# Designing a nanobody against a HicB family antitoxin

Target sequence: MKQPVQTSLKEGVNFIKLNRLPNKKLLSPLDAIVEPDDDGYIARTTDLPLYSFGDDIVEAVDSLKHEIESLYNDLMENDEFTEDWLRIKSFLKERITDFP

Starting nanobody (VHH): QVKLEESGGGLVQAGGSLRLSCAASGRYFGMYDMGWFRQTPGKERELVAAIDGFGRNTHYADSVKGRFTISRDNAKSTVYLQMNSLKPEDTAVYYCAARLAGSEYSYWGPGTQVTVSS

In silico complex, binder last:
């Protein structure tokens, strides 16, 4: 069976594409990086420095997807943000929608 | 939208050490690159040290390399500047600053005075 501590865990960073979100429609893929971190994994977006942790890769990636949706929800509530945050809102708005 | 507040400044003799802290409030601290700047009267703010959002990459001004260390604790939403072997020319107001990656530094603390006496 698989050993989650194998050499791939020690050799570095894996670039992946997120093609789906758990509760929202993803209109185009989001780029992410998964890498080992102590006893588990860190997953983070490349275009936004969002990150999450998990005991395994699947958990880290799933948690990252929920962080992305939480940020989307926060930014779609209004436009009372600084210019740099409005750019992040636009990036997410172009790629994510609430409609199935 | 982060608010920043520095602490740990004060008066210290040359050769001494100080540790500055910058507490961040607001969400998404790990999305911000953090920097320490300093300013003396009549001069522009100077970048002293910087650290990326994940704590992997750091940068230092030549004048402080080997003496100052930047670090961050994302669980505590805090960035630090350890200043060793202080010199009178390190006297300045030190500012904590934040930026989202790809932007200029746009979030600033009020500053903390560091005074190094002979």
């Amino acid at each position: 069976m698989k050993q989650p501590v194998q050499t791939s865990l020690k050799e570095g960073v894996n670039f992946i594409k997120l093609n789906r979100l758990p509760n929202k429609k993803l209109l185009s893929p989001l780029d992410a990086i998964v890498e080992p971190d102590d006893d588990g994994y860190i997953a983070r977006t490349t275009d936004l420095p969002l990150y999450s942790f998990g005991d395994d890769i699947v958990e880290a990636v799933d948690s990252l997807k929920h962080e992305i949706e939480s940020l989307y929800n926060d930014l779609m509530e209004n436009d009372e943000f600084t210019e740099d945050w409005l750019r992040i809102k636009s990036f997410l708005k172009e790629r994510i929608t609430d409609f199935p | 939208q982060v608010k920043l507040e520095e602490s740990g400044g004060g008066l210290v003799q040359a050769g001494g050490s100080l540790r500055l802290s910058c507490a961040a409030s607001g969400r998404y601290f790990g999305m911000y690159d953090m920097g320490w700047f300093r300013q003396t009267p009549g001069k522009e703010r100077e970048l002293v040290a910087a650290i990326d959002g994940f704590g992997r990459n750091t940068h230092y001004a030549d004048s402080v390399k080997g003496r100052f260390t930047i670090s961050r604790d994302n669980a505590k939403s805090t960035v630090y500047l350890q200043m060793n072997s202080l010199k009178p020319e390190d006297t300045a107001v030190y500012y904590c600053a934040a930026r989202l990656a790809g932007s200029e530094y746009s979030y600033w603390g009020p500053g903390t005075q560091v005074t190094v006496s002979s």

The target is a bacterial type II antitoxin of the HicB family, possibly just one domain of it. On the helical side of the site, the nanobody's CDR1 meets target L71, D74 and W85, while CDR3 meets D84, W85, R87 and I88. On the strand side, CDR2 lies against target R44 and Y51. Numbering runs sequentially along each chain, with no antibody scheme.

All structures and binding outcomes here are computed predictions, not measurements. Each variant is built on and compared with the parent sequence, meaning the best design so far. Every replacement is in the nanobody.

## Around target Y51

The first variant pairs G30S in CDR1 with S106T in CDR3. G30 only grazes target P49 and Y51, and S106 only grazes target D84. The pair is predicted to be harmless but no real help, so the parent sequence stays. S30 now rests against Y51, while T106 remains marginal. These small changes apparently add little.

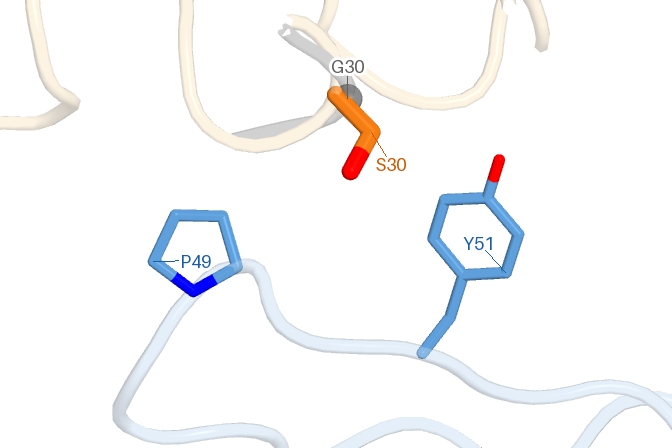
G30S beside target P49 and Y51, with the old side chain in gray, the new one in orange and target residues in blue. Throughout, dashed lines are the polar contacts of just the one model drawn; some don't hold up in repeat predictions, and the text doesn't count them.

F54H changes a CDR2 phenylalanine that lies against target R44 and Y51. It comes out ahead in the prediction and becomes the parent sequence. H54 keeps the Y51 contact and trades R44 for I42. A smaller ring may settle more easily on these strands.

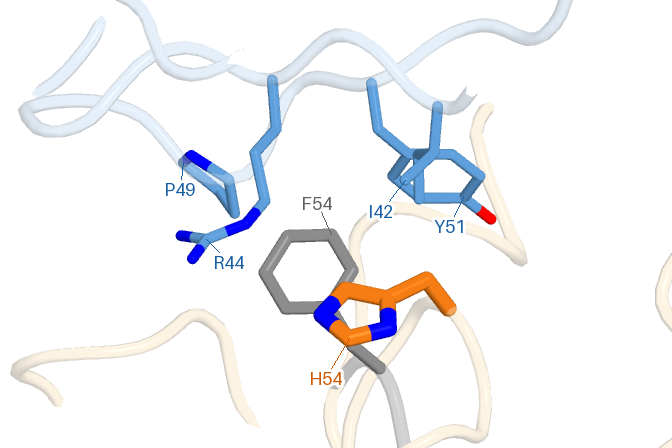
F54H with target I42, R44, P49 and Y51.

## CDR1 and the target helices

R27V and M31I come together in CDR1. R27 forms a salt bridge with target D74, and M31 sits among target P49, L50, L71 and W85. This variant is predicted to diminish binding sharply, and no reliable bound arrangement emerges. Valine cannot pair with an acid, and branched isoleucine lacks methionine's flexible reach. Either loss could be responsible.

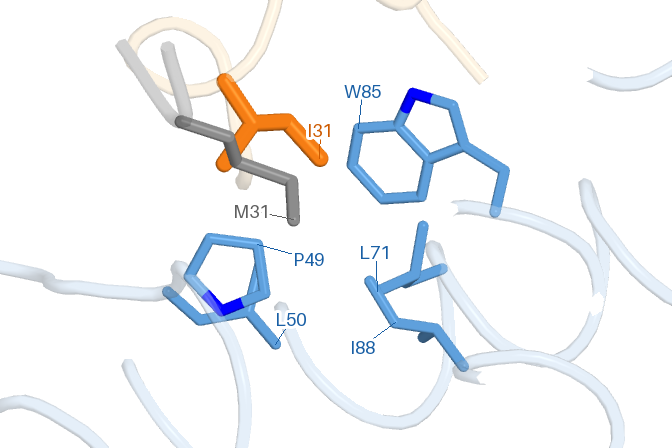
M31I among target P49, L50, L71, W85 and I88.

Y32L replaces a CDR1 tyrosine that both leans on target W85 and hydrogen-bonds to it. The variant comes out far behind in the prediction, with the nanobody's placement uncertain. Leucine is hydrophobic but has neither a flat ring nor a hydroxyl, which suggests that hydrophobicity alone is insufficient here.

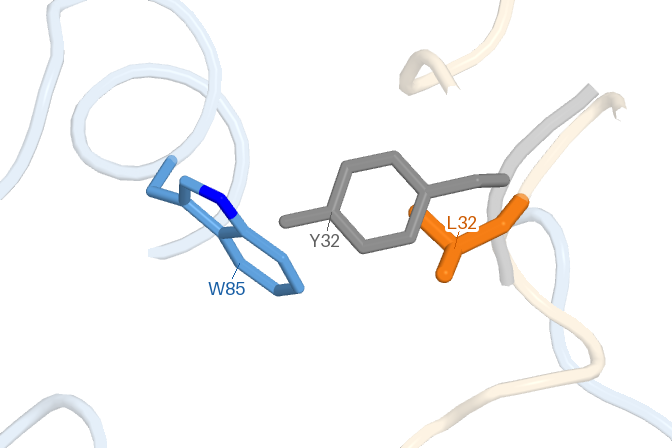
Y32L next to target W85.

## Residue 56 and the neighbors of target W85

R56Y is in CDR2. In the current parent sequence, R56 forms a salt bridge with target D37 (its partner at the start is E35) and lies against I42 and F53. The replacement is predicted to be very harmful. Y56 only brushes target E35, P36 and I42. The likely cost is the loss of a long, positively charged side chain beside an acidic stretch.

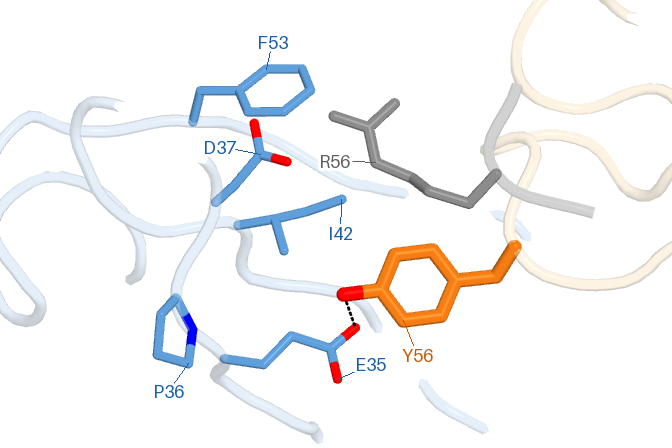
R56Y with target E35, P36, D37, I42 and F53.

Another variant combines R56Y with L100M in CDR3. R56 has the contacts just described, and L100 rests on target D84 and W85. The combination falls far behind in the prediction and yields no dependable complex. Since R56Y does badly by itself, this says little about methionine at 100.

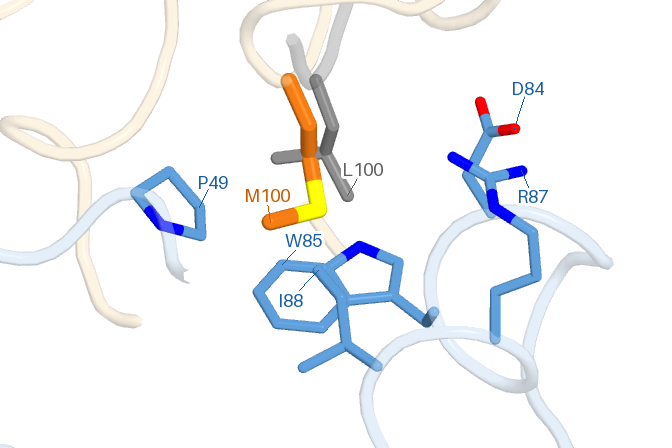
L100M with target P49, D84, W85, R87 and I88.

Y32D puts an aspartate in place of the tyrosine that contacts and hydrogen-bonds to target W85. It is predicted to diminish binding greatly, and the docking is unresolved. Aspartate can accept hydrogen bonds, but it is probably too short to copy tyrosine's, and it sets a charge beside a largely nonpolar ring.

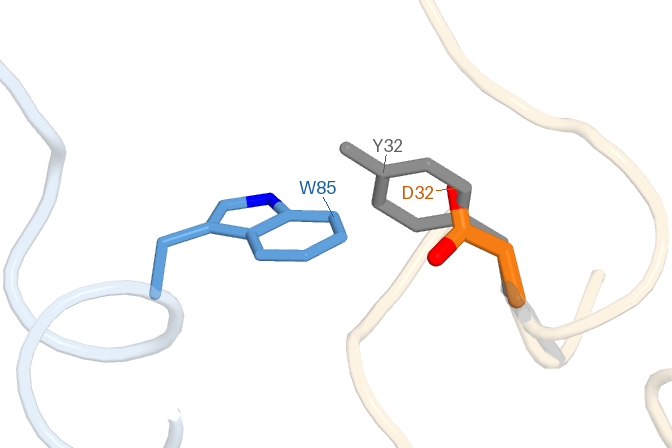
Y32D beside target W85, with the variant laid onto the earlier design's pose.

L100F swaps the leucine against target D84 and W85 for an aromatic residue. The prediction puts it far behind, without a trustworthy position for the nanobody. An aromatic might seem a natural partner for tryptophan, but this spot may have too little room for a rigid ring.

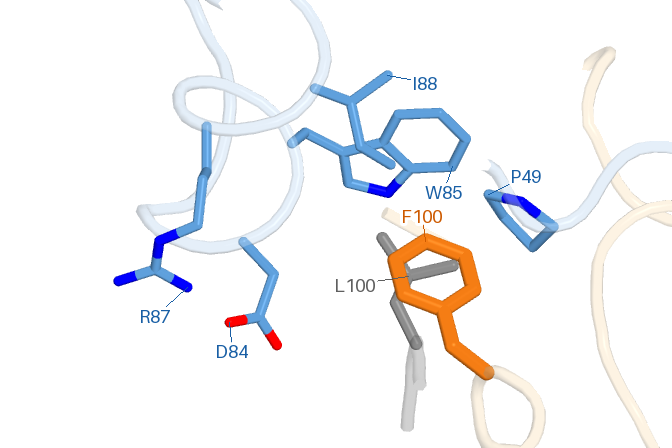
L100F with target P49, D84, W85, R87 and I88.

G30W is paired with Y107Q at the end of CDR3. In this parent sequence, the G30 backbone hydrogen-bonds to target Y51, while Y107 hydrogen-bonds to target T82 and D84 and also lies against D84. Together they are predicted to be very harmful, leaving the binding mode undefined. Tryptophan could crowd a spot that accepts glycine or serine, and glutamine may not reproduce the tyrosine's contacts. The two effects cannot be separated.

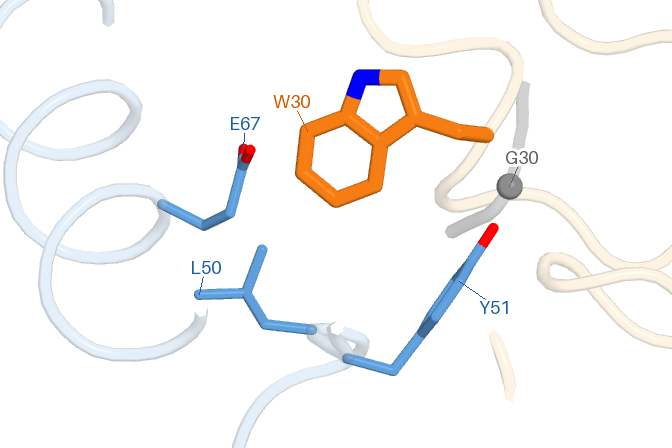
G30W near target L50, Y51 and E67.

Y28G in CDR1 comes with S106A. Y28 lies across target L71, D74 and W85 and hydrogen-bonds to D74, whereas S106 hardly reaches target D84. The variant comes out far behind in the prediction, with no convincing complex. Removing the whole tyrosine side chain is the likelier cause, although this pair does not isolate it.

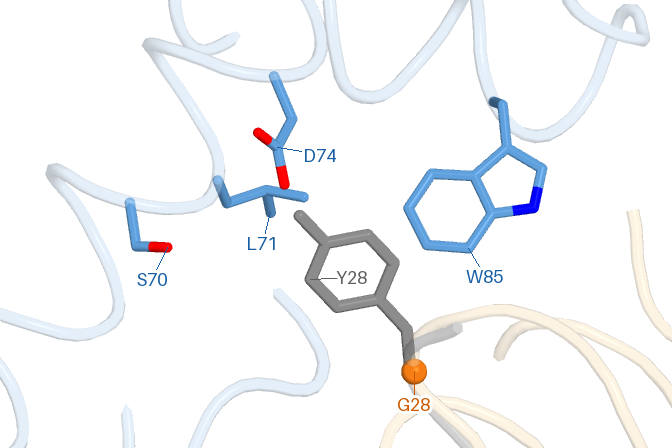
Y28G with target S70, L71, D74 and W85, with the variant laid onto the earlier design's pose.

L100Y offers a ring with a hydroxyl where leucine meets target D84 and W85. A large drop in binding is predicted, and the nanobody cannot be placed with confidence. The polar group does not rescue the ring, consistent with limited space at 100.

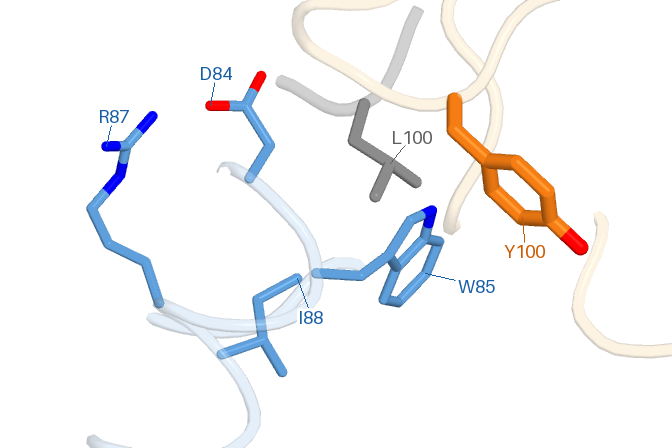
L100Y with target D84, W85, R87 and I88.

Y28L, on its own, replaces the tyrosine that spans target L71, D74 and W85. It is predicted to be very harmful and gives no well-defined docking. Leucine keeps some nonpolar bulk but cannot hydrogen-bond to D74. Taken with the glycine variant, this suggests a need for the broad ring, the hydroxyl or both.

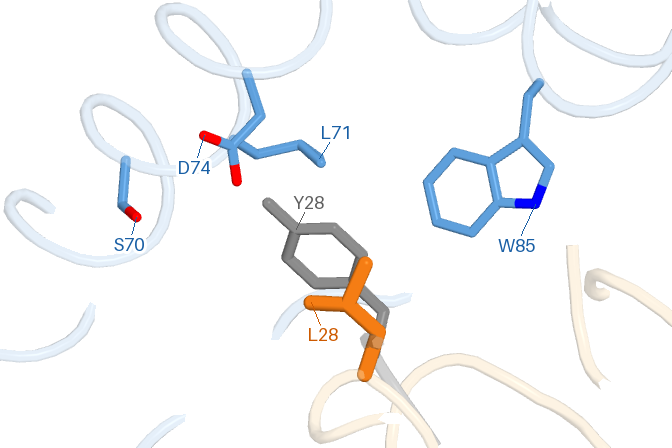
Y28L with target S70, L71, D74 and W85, with the variant laid onto the earlier design's pose.

## CDR2 on the strands and CDR3 near target P49

H54P changes the histidine resting on target I42 and Y51. It is predicted to boost binding and is carried forward as the parent sequence. P54 touches the same residues, so the contacts alone do not explain the gain. Proline may steady the CDR2 turn, and the progression from phenylalanine through histidine to proline fits a preference for a compact residue.

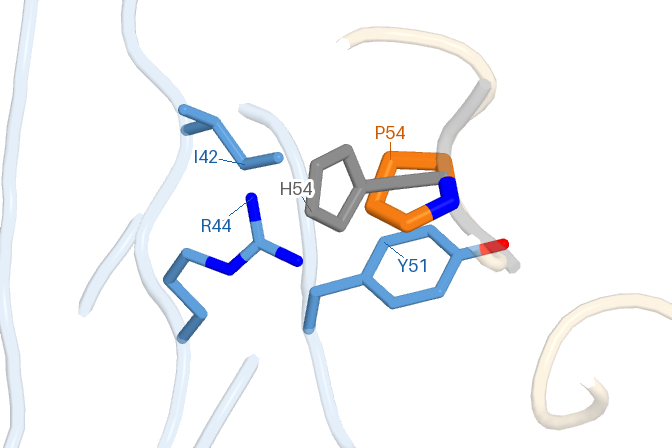
H54P with target I42, R44 and Y51.

L100V and A101M are adjacent in CDR3. L100 sits against target D84 and W85, and A101 has no consistent contact with the target. This variant comes out far ahead in the prediction and becomes the parent sequence. V100 keeps D84 and W85 and also touches I88. M101 reaches target D47, L48 and P49, and its backbone hydrogen-bonds to R87. Plausibly, the smaller valine lets the loop seat closely while methionine covers surface that alanine cannot reach. Neither is tested alone, so the credit belongs to the pair.

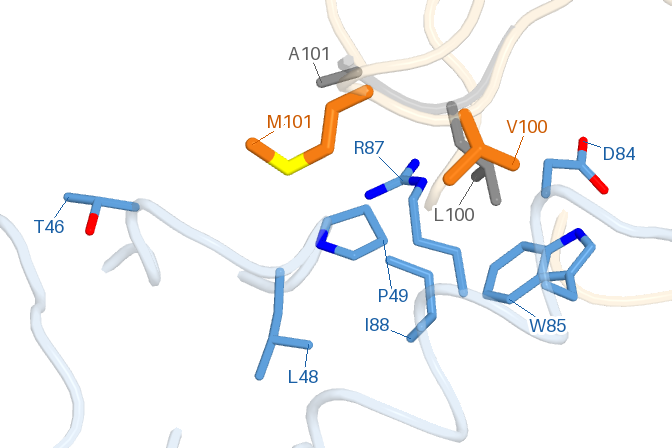
L100V and A101M with target T46, L48, P49, D84, W85, R87 and I88.

## Residue 32 against target W85

Y32W puts a larger aromatic in place of the tyrosine that leans on and hydrogen-bonds to target W85. It is predicted to diminish binding substantially. W32 still touches W85, but the hydrogen bond is gone. Elsewhere, nanobody Y107 gains contact with target T82, while nanobody Q1 loses W85 and V100 loses I88. The larger ring seems to disturb its neighbors as well as giving up a polar contact.

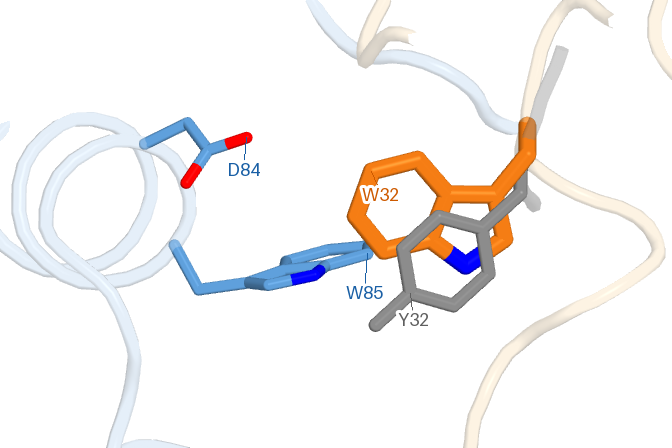
Y32W with target D84 and W85.

Y32P replaces that same partner of target W85 with proline. The variant lands far behind in the prediction, with no credible bound arrangement. Proline supplies neither the aromatic face nor the hydroxyl, and it may also distort CDR1. Whatever suits it to position 54 evidently does not transfer here.

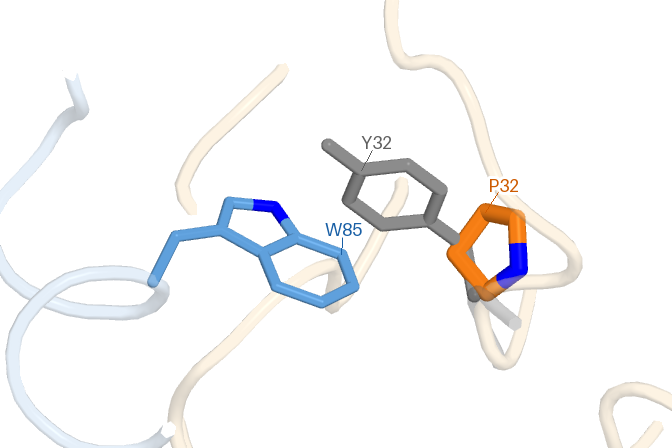
Y32P beside target W85, with the variant laid onto the earlier design's pose.

## What this target wants

The best design overall carries F54P, L100V and A101M relative to the start. It comes out far ahead of the starting nanobody in the prediction, and its modelled interface is confident.

Final sequence: QVKLEESGGGLVQAGGSLRLSCAASGRYFGMYDMGWFRQTPGKERELVAAIDGPGRNTHYADSVKGRFTISRDNAKSTVYLQMNSLKPEDTAVYYCAARVMGSEYSYWGPGTQVTVSS

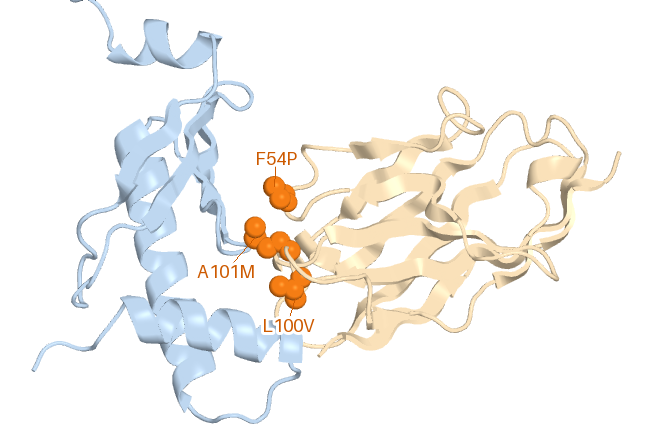
The whole final complex, with the target in pale blue, the nanobody in pale orange and the side chains that differ from the start as orange spheres.

The predictions favor a close fit around target W85, which is surrounded by nanobody Q1, Y28, M31, Y32 and V100. Tyrosine is preferred at both 28 and 32, and at 32 the ring and its hydrogen bond appear to work together. In CDR3, they favor a compact aliphatic residue at 100 paired with a long, flexible hydrophobic one at 101 that reaches target D47, L48 and P49.

On the strand side, the preferred arrangement is proline at 54 against target I42 and Y51, a small residue at 30, and arginine at 56 facing target D37. Nanobody R27, paired with target D74, M31 in its nonpolar patch, and Y107, bonded to target T82 and D84, also look worth keeping, though each is changed only alongside another replacement. Hydrogen bonds from nanobody N74 to target Y51 and from S103 to target R87 persist but are untested.

The predictions argue against aromatic rings at 100, against trading the charge at 56 for tyrosine, and against substitutes for the tyrosines at 28 and 32 that give up their shape and hydrogen bonding.